# Nanobody replacements against the ADP-ribose pyrophosphatase YjhB

Target, NUDIX-family YjhB from Sediminihabitans luteus: MAGRDATVHRRGRVHEHHAPGWLPAGSRADVVRDPGGDVPSPTCLVRLLLERDGEVFCVPREDGATRLDLPTRVVGALDPQVVADALAREVVGHGARPELLGYVRNVVTTPDAGYPWPAPLAHFTVWAVRGVPAVAGTWVPVHDLRERHWWPLVGTV

Starting nanobody (VHH): QVQLQESGGGLVQAGGSLRLSCAASGSTLDLVAMGWYRQAPGKQRELVAHSIGGWRTDYADSVKGRFTISRDNAKNTVYLQMNSLKPEDTAVYYCNALLVGFDPSVTEYWGQGTQVTVSS

The two are predicted to dock like this:
Amino acid sequence: MAGRDATVHRRGRVHEHHAPGWLPAGSRADVVRDPGGDVPSPTCLVRLLLERDGEVFCVPREDGATRLDLPTRVVGALDPQVVADALAREVVGHGARPELLGYVRNVVTTPDAGYPWPAPLAHFTVWAVRGVPAVAGTWVPVHDLRERHWWPLVGTV
Amino acid sequence: QVQLQESGGGLVQAGGSLRLSCAASGSTLDLVAMGWYRQAPGKQRELVAHSIGGWRTDYADSVKGRFTISRDNAKNTVYLQMNSLKPEDTAVYYCNALLVGFDPSVTEYWGQGTQVTVSS
Repeated sequence: MAGRDATVHRRGRVHEHHAPGWLPAGSRADVVRDPGGDVPSPTCLVRLLLERDGEVFCVPREDGATRLDLPTRVVGALDPQVVADALAREVVGHGARPELLGYVRNVVTTPDAGYPWPAPLAHFTVWAVRGVPAVAGTWVPVHDLRERHWWPLVGTV
Repeated sequence: QVQLQESGGGLVQAGGSLRLSCAASGSTLDLVAMGWYRQAPGKQRELVAHSIGGWRTDYADSVKGRFTISRDNAKNTVYLQMNSLKPEDTAVYYCNALLVGFDPSVTEYWGQGTQVTVSS
């Protein structure tokens, strides 16, 4: 156990996004820290958190090289653990051991036709991993990612 | 970018069947949903069916029990099996796809449309 991880030792809901503009009316998104906990159901995405000296490894998203985020994969009908293991193997290679850190949980009681995720709950998991990246990407200072919905899992107040 | 190509439209008699296909190509790794909308003359485009991840299939009330959506993930292709067709099913049918974009957003893509005409 590391002393500087005091905020990452806390379990439970570490942040609430009340009535966020990116969800249907009357919704919220919780950020839940649950290191080593059970994988929540349903899980819609897995994201890989690879940290180094206050930076995280990011890759470009389809819509441009300037739009960087954690390596991400859609779970679909697969087992989220299997998807996380595969993503970790791709990013940091053989022997990678991703461990659940937490998730963003959408709470949507009145979905509209445009809402693509499961209701009432949808989970967007973040998995911590160690290693050296085996793919192209960019190390981004953590504070530059404060707008990410998952950021409260790693950010300090 | 993603391109969507519909096929399978045409003319069919009432009570008949038709199968639409839509193949997605390009950057499809983040494909979260595929589905079908339709637009009849003088009407707004309406949802017909969505296949969303492995979690949900939605149908418009007007097609439940008659239409079936399915996916072949290996081909990034969605199908719409349309049975017991009625003249009111006449419309241009559009393929729709949702991809996970930058941080929880989705990006929406549309096909060119394929005409389905159901005669009495």

The target site combines strand residues, including Leu45, Arg47, Arg73, Val74 and Phe124, with loops bearing Trp22, Arg61 to Asp63, Tyr115 to Pro118, and His149. Numbering is sequential along each chain and follows no antibody scheme.

All structures and outcomes here come from prediction, and no binding was measured. Each round alters the template, meaning the best binder so far, and replacements carry forward only when the variant beats it.

## Round 1: Gly54Asp

Gly54 in CDR2 grazes target Gly76 and Ala77. The sequence containing Gly54Asp is predicted to bind more loosely.

The variant has no reliable placement on the target. A charged side chain may suit this small, uncharged patch poorly, or the loop may need glycine's flexibility.

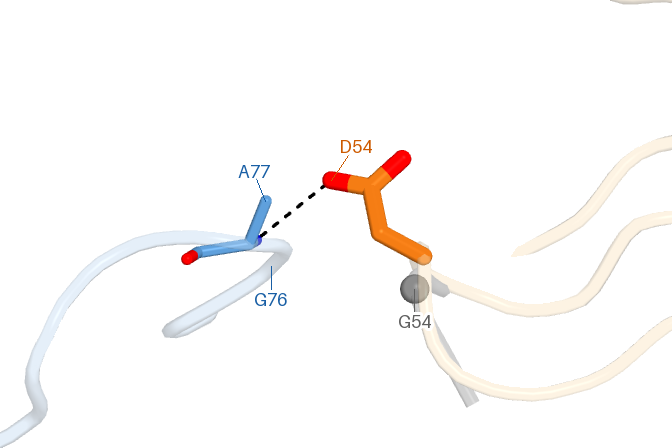
Gly54Asp near target Gly76 and Ala77, with the old residue in gray, the new in orange and target residues in blue. In every panel, a dashed line is a polar contact in that particular model; a bond that most other predictions lack is treated as absent in the text.

## Round 2: Asp103Arg + Pro104Asp + Thr107Ile

In CDR3, Asp103 rests against target Arg148 but near the like-charged Asp69. Pro104 touches target His149, and Thr107 has no stable partner. The set is predicted to be strongly affinity-enhancing and enters the template.

Asp104 forms a salt bridge with target Arg47, hydrogen-bonds to Trp117 and His149, and touches Phe124. Arg103 lies against target Trp22 and His149 and bonds to the Glu147 backbone, while Ile107 reaches Glu62. Relieving a repulsion and adding a charge pair probably both help, though their shares cannot be separated.

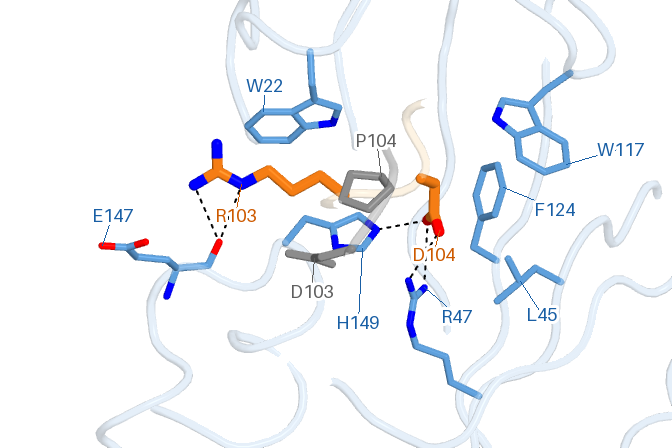
Pro104Asp and Asp103Arg with target Trp22, Arg47, Trp117, Phe124, Glu147 and His149.

## Round 3: Arg56Glu

Arg56 in CDR2 lightly contacts target Tyr115 and Trp117. In the prediction, Arg56Glu appears to impair binding severely.

Glu56 finds no lasting partner, and binder Ile52, Trp55 and Ile107 lose their contacts with target Pro116, Trp117 and Glu62, respectively. Such widespread losses suggest that the charge reversal shifts the whole binder.

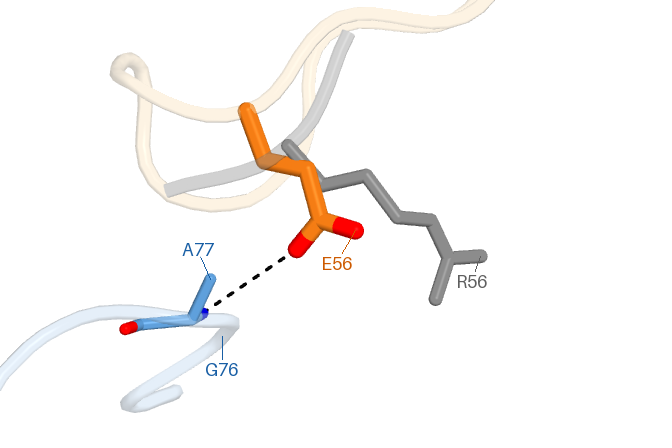
Arg56Glu with target Gly76 and Ala77, the old binder overlaid on the new pose.

## Round 4: Gly53Ala + Gly54Asp + Leu98Phe + Val100Ile

The CDR2 glycines skim target Gly76 and Ala77. In CDR3, Leu98 brushes target Pro116, and Val100 sits against Leu45 and Trp117. With these replacements installed, the binder is expected to prove far inferior.

Ala53 and Asp54 make only marginal contact, Phe98 makes nothing stable, and Ile100 adds target Val74. These contacts hardly explain the drop, although Gly54Asp is also unfavorable alone.

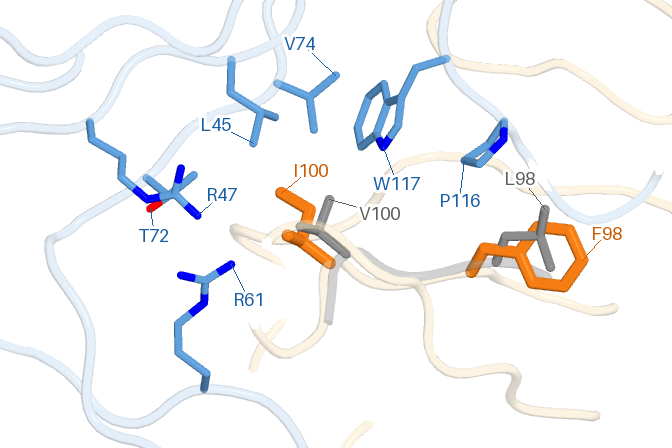
Val100Ile and Leu98Phe with target Leu45, Val74, Pro116 and Trp117.

## Round 5: Val100Tyr + Phe102Glu + Arg103Thr

Val100 touches target Leu45 and Trp117, Phe102 lies along Glu147 and Arg148, and Arg103 engages Trp22, His149 and the Glu147 backbone. If we introduce these replacements, we see much looser predicted binding.

No dependable pose emerges. Changing size or charge at three contacting CDR3 positions may disrupt the loop's fit, but none can be singled out.

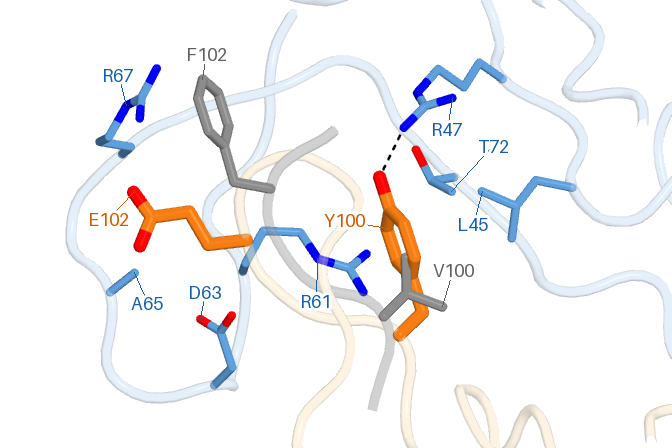
Val100Tyr and Phe102Glu with target Leu45, Arg47, Arg61, Asp63 and Arg67.

## Round 6: Leu29Tyr

Leu29 in CDR1 has no consistent contact with the target. The sequence containing Leu29Tyr is predicted to bind more tightly and becomes the template.

Tyr29 lies against target Arg73. Its broad aromatic ring probably offers the arginine a better surface than leucine does, drawing an idle position into the interface.

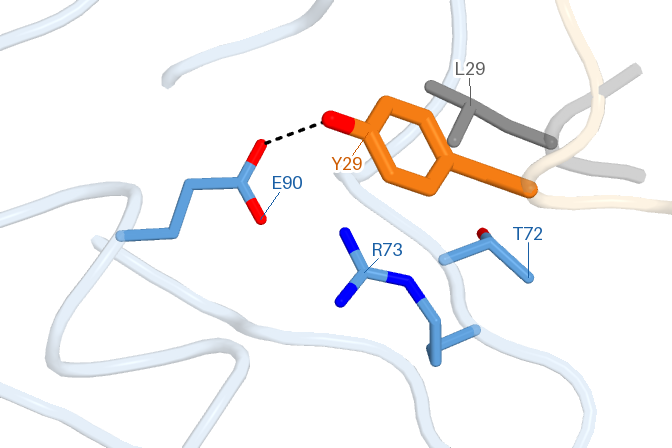
Leu29Tyr with target Thr72, Arg73 and Glu90.

## Round 7: Arg103Ser

Arg103 touches target Trp22 and His149 and holds Glu147 through a salt bridge and a backbone hydrogen bond. Arg103Ser is predicted to be affinity-reducing.

Ser103 stays beside target Trp22 and His149, adding a hydrogen bond to Trp22, but lacks the links to Glu147. Binder Val100 and Phe102 pick up target Arg61, while Ile107 leaves Glu62. Arginine's length and charge may help keep CDR3 seated.

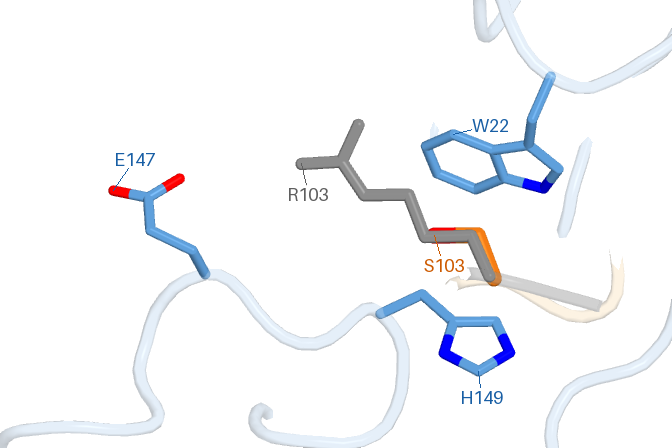
Arg103Ser with target Trp22, Glu147 and His149.

## Round 8: Tyr29Asp + Leu31Val + Gly101Pro

Tyr29 rests on target Arg73, Leu31 in CDR1 grazes Val74, and Gly101 in CDR3 has no steady partner. Together, the replacements appear to impair modelled binding severely.

The complex cannot be placed with confidence. Removing the ring may matter, as may proline's restriction of the CDR3 backbone.

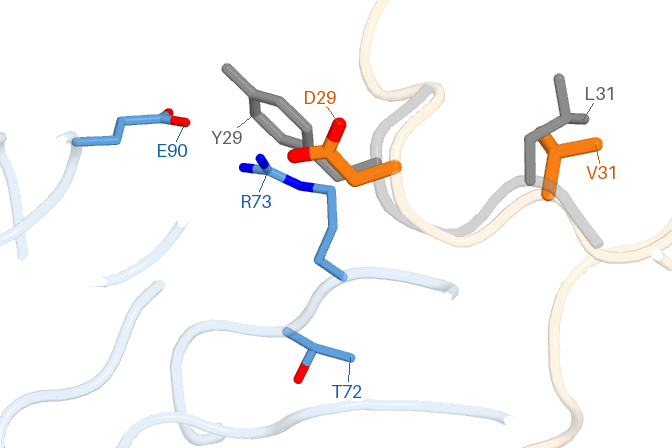
Tyr29Asp and Leu31Val with target Thr72, Arg73 and Glu90, the variant overlaid on the earlier design's pose.

## Round 9: Tyr109Asn

Tyr109, at the end of CDR3, hydrogen-bonds to target Glu62. With Tyr109Asn installed, the binder is expected to prove roughly equivalent, so the template keeps tyrosine.

Asn109 has no persistent contact. The lost bond seems to be worth little, perhaps because water can satisfy the glutamate equally well.

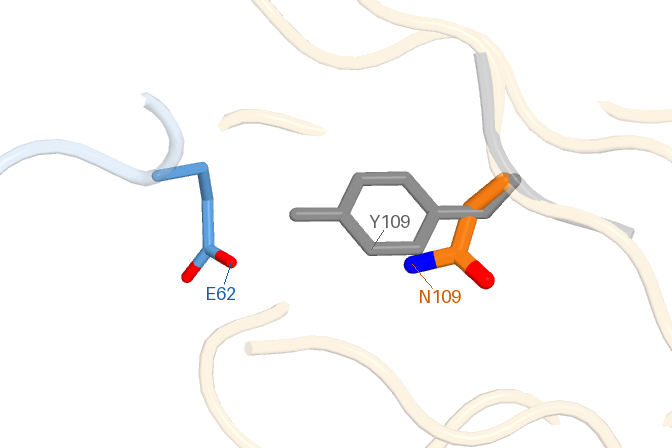
Tyr109Asn with target Glu62.

## Round 10: Tyr29Leu + Phe102Tyr + Ile107Leu

Tyr29 contacts target Arg73, Phe102 lies among Arg67, Glu147 and Arg148, and Ile107 touches Glu62 and Asp63. If we introduce this set, the prediction is looser binding.

Leu29 only skims target Arg73 and Val74, and Leu107 loses Asp63. Tyr102 keeps both arginines and bonds to the target's Glu147 backbone. Undoing the favorable Leu29Tyr plausibly explains at least part of the decline.

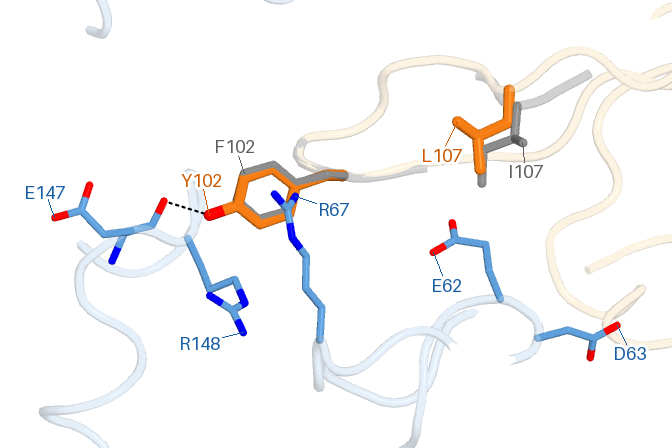
Phe102Tyr and Ile107Leu with target Glu62, Asp63, Arg67, Glu147 and Arg148.

## Round 11: Tyr29Ser + Val32Ile + Asp104Gly

In CDR1, Tyr29 touches target Arg73 and Val32 touches Trp117. Asp104 pairs with target Arg47 and engages Trp117, Phe124 and His149. The sequence containing these replacements is predicted to bind far more loosely.

Gly104 holds none of those partners, binder Arg103 loses target Trp22 and the Glu147 backbone, and Ser29 makes only faint contact. Ile32 adds target Val74 and Pro116, but that apparently cannot offset the emptied pocket and missing ring.

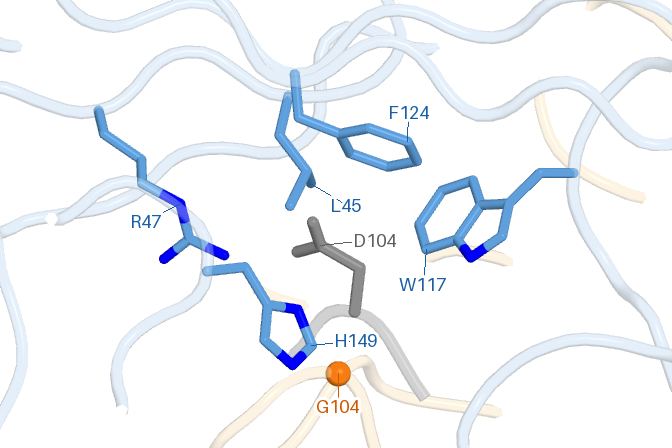
Asp104Gly with target Leu45, Arg47, Trp117, Phe124 and His149.

## Round 12: Tyr29Leu + Arg56Val + Gly101Leu

Tyr29 leans on target Arg73, Arg56 brushes Tyr115, and Gly101 has no regular contact. This combination is predicted to be strongly affinity-reducing.

No trustworthy pose is found. Positions 29 and 56 are each sensitive when changed alone, so the cost of Leu101 itself is unclear.

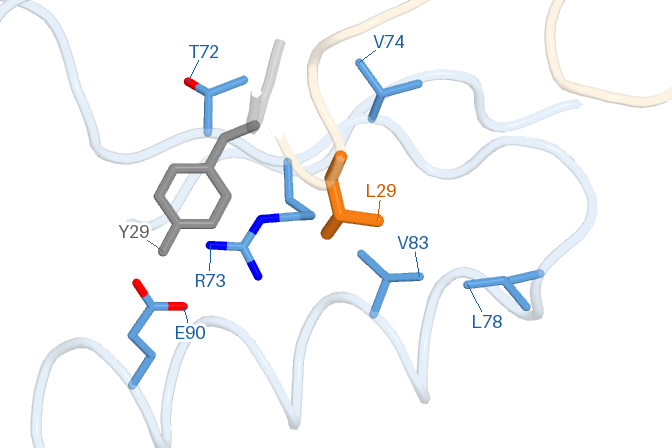
Tyr29Leu with target Thr72, Arg73, Val74 and Glu90, the variant overlaid on the earlier design's pose.

## Round 13: Tyr29Asn + Val32Leu + Phe102Tyr + Asp104Tyr

Tyr29 and Val32 touch target Arg73 and Trp117, respectively. Phe102 contacts target Arg67, Glu147 and Arg148, and Asp104 bonds to Arg47, Trp117 and His149. The set appears to impair predicted binding.

Asn29 retains target Arg73, Leu32 adds Pro116, and Tyr102 gains hydrogen bonds to Glu62 and Arg148. Tyr104 occupies the pocket without the salt bridge or hydrogen bonds, while binder Arg103 leaves target Trp22 and His149 and nears the like-charged Arg148. Bulk seems a poor substitute for charge pairing, though the other replacements may contribute.

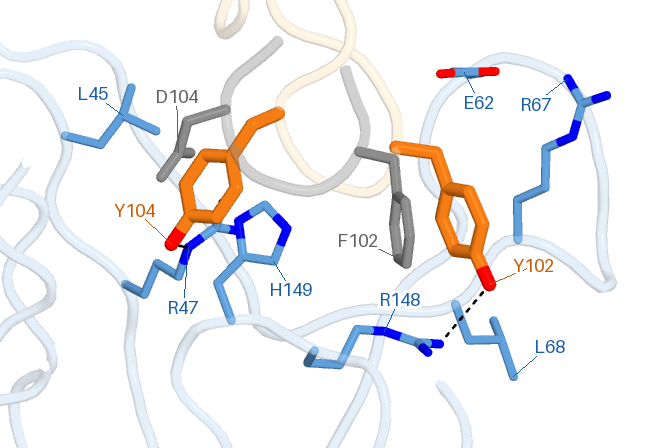
Asp104Tyr and Phe102Tyr with target Leu45, Arg47, Glu62, Arg67, Arg148 and His149.

## Round 14: Leu31Ser + Arg56Pro + Phe102Gly + Arg103Lys

Leu31 and Arg56 lightly touch target Val74 and Tyr115, respectively. Phe102 and Arg103 together cover target Trp22, Arg67 and Glu147 to His149. With these replacements installed, the binder is expected to prove greatly inferior.

Its position on the target is uncertain. Proline and glycine may alter the shapes of CDR2 and CDR3, so this says little about lysine at 103.

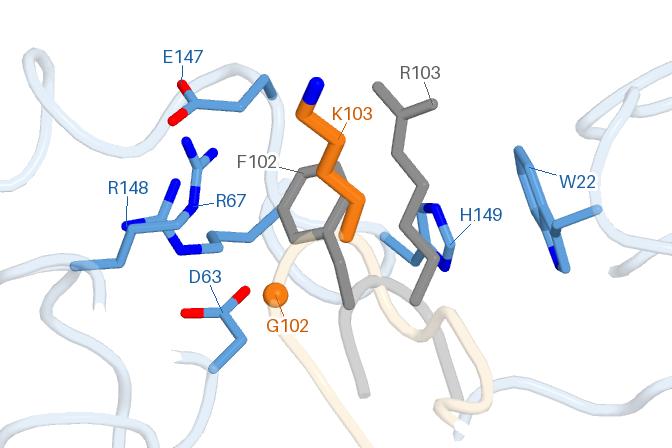
Arg103Lys and Phe102Gly with target Trp22, Arg67, Glu147, Arg148 and His149.

## Round 15: Asp30Asn + Leu31Ile + Ile52Tyr + Phe102Asp

Asp30 in CDR1 forms a salt bridge with target Arg61, and Leu31 grazes Val74. Ile52 in CDR2 rests on target Pro116, and Phe102 contacts Arg67, Glu147 and Arg148. If we introduce this set, we see tighter predicted binding, and it joins the template.

Asp102 takes over the salt bridge to target Arg61, while Asn30 and Ile31 make only light contacts. Tyr52 keeps target Pro116 and binder Trp55 gains it, although Arg103 loses its bond to the Glu147 backbone. The relocated charge pair and aromatic cover for the proline are both plausible causes, and neither is isolated.

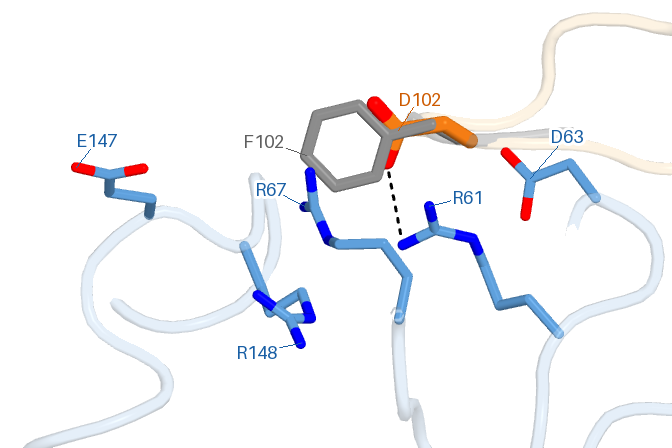
Phe102Asp with target Arg61, Asp63, Arg67, Glu147 and Arg148.

## Round 16: Asp104His

Asp104 pairs with target Arg47, hydrogen-bonds to Trp117 and His149, and touches Phe124. The sequence containing Asp104His is predicted to bind more loosely.

His104 hydrogen-bonds to the same partners and adds contacts with target Leu45 and Val104, but the salt bridge is gone. Binder Asp102 gains a pairing with target Arg148 yet nears the like-charged Asp63, and Ser27 loses its bond to Glu62. The result suggests that negative charge matters more in this pocket than extra surface.

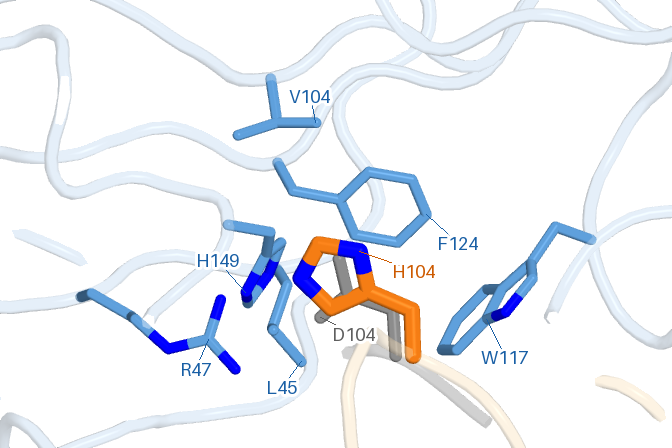
Asp104His with target Leu45, Arg47, Val104, Trp117, Phe124 and His149.

## Round 17: Tyr29Ile + Val100Tyr + Arg103Leu

Tyr29 touches target Arg73 and shares a main-chain hydrogen bond with Val74. Val100 sits against target Leu45 and Trp117, and Arg103 against Trp22 and His149. The set is predicted to be strongly affinity-reducing.

Ile29 keeps target Arg73 without the Val74 bond, and Leu103 moves to Arg148. Tyr100 reaches target Arg47, Arg61 and Thr72, but binder Asp104 loses its bond to Trp117 and Leu99 leaves Glu62. The larger ring may displace CDR3, compounding the changes at 29 and 103.

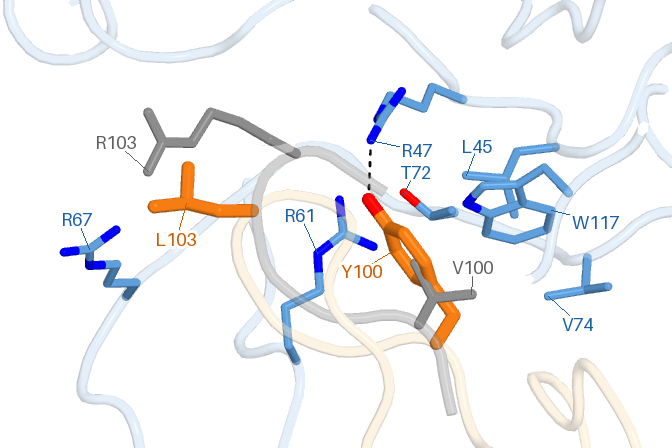
Val100Tyr and Arg103Leu with target Leu45, Arg47, Arg61, Thr72 and Trp117.

## The final design and what the target favors

The best design overall comes from round 15 and carries Leu29Tyr + Asp30Asn + Leu31Ile + Ile52Tyr + Phe102Asp + Asp103Arg + Pro104Asp + Thr107Ile. It is predicted to bind far better than the starting nanobody, with a confidently modelled interface.

Final sequence: QVQLQESGGGLVQAGGSLRLSCAASGSTYNIVAMGWYRQAPGKQRELVAHSYGGWRTDYADSVKGRFTISRDNAKNTVYLQMNSLKPEDTAVYYCNALLVGDRDSVIEYWGQGTQVTVSS

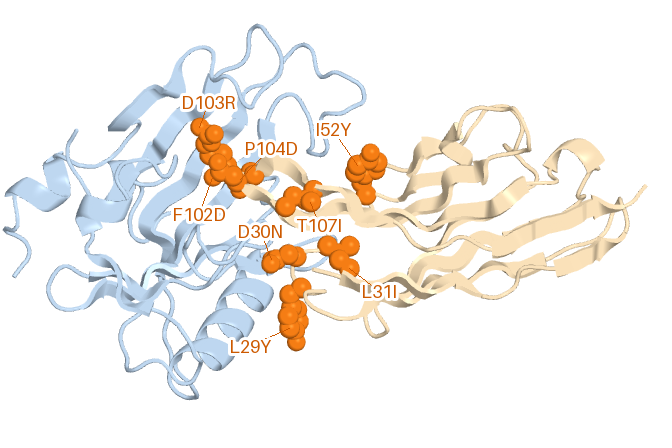
The final complex, with the target pale blue, the binder pale orange and side chains that differ from the start as orange spheres.

The predictions favor a CDR3 that matches the target's charges and a CDR1 and CDR2 that supply aromatic surface. Single replacements support Asp104 against target Arg47, Arg103 beside Trp22 and His149, Tyr29 against Arg73, and glycine and arginine over acidic residues at 54 and 56.

Support is less direct for Asp102 paired with target Arg61, Tyr52 and Trp55 over Pro116, Ile107 beside Glu62, and compact valines at 32 and 100 against Trp117. The hydrogen bond from Tyr109 seems dispensable.

The predictions discourage acids at 54 and 56 in CDR2, removing the ring at 29, shortening Arg103 and neutralizing Asp104. Enlarging Val100 or replacing Gly101 also looks risky, though both appear only alongside other replacements.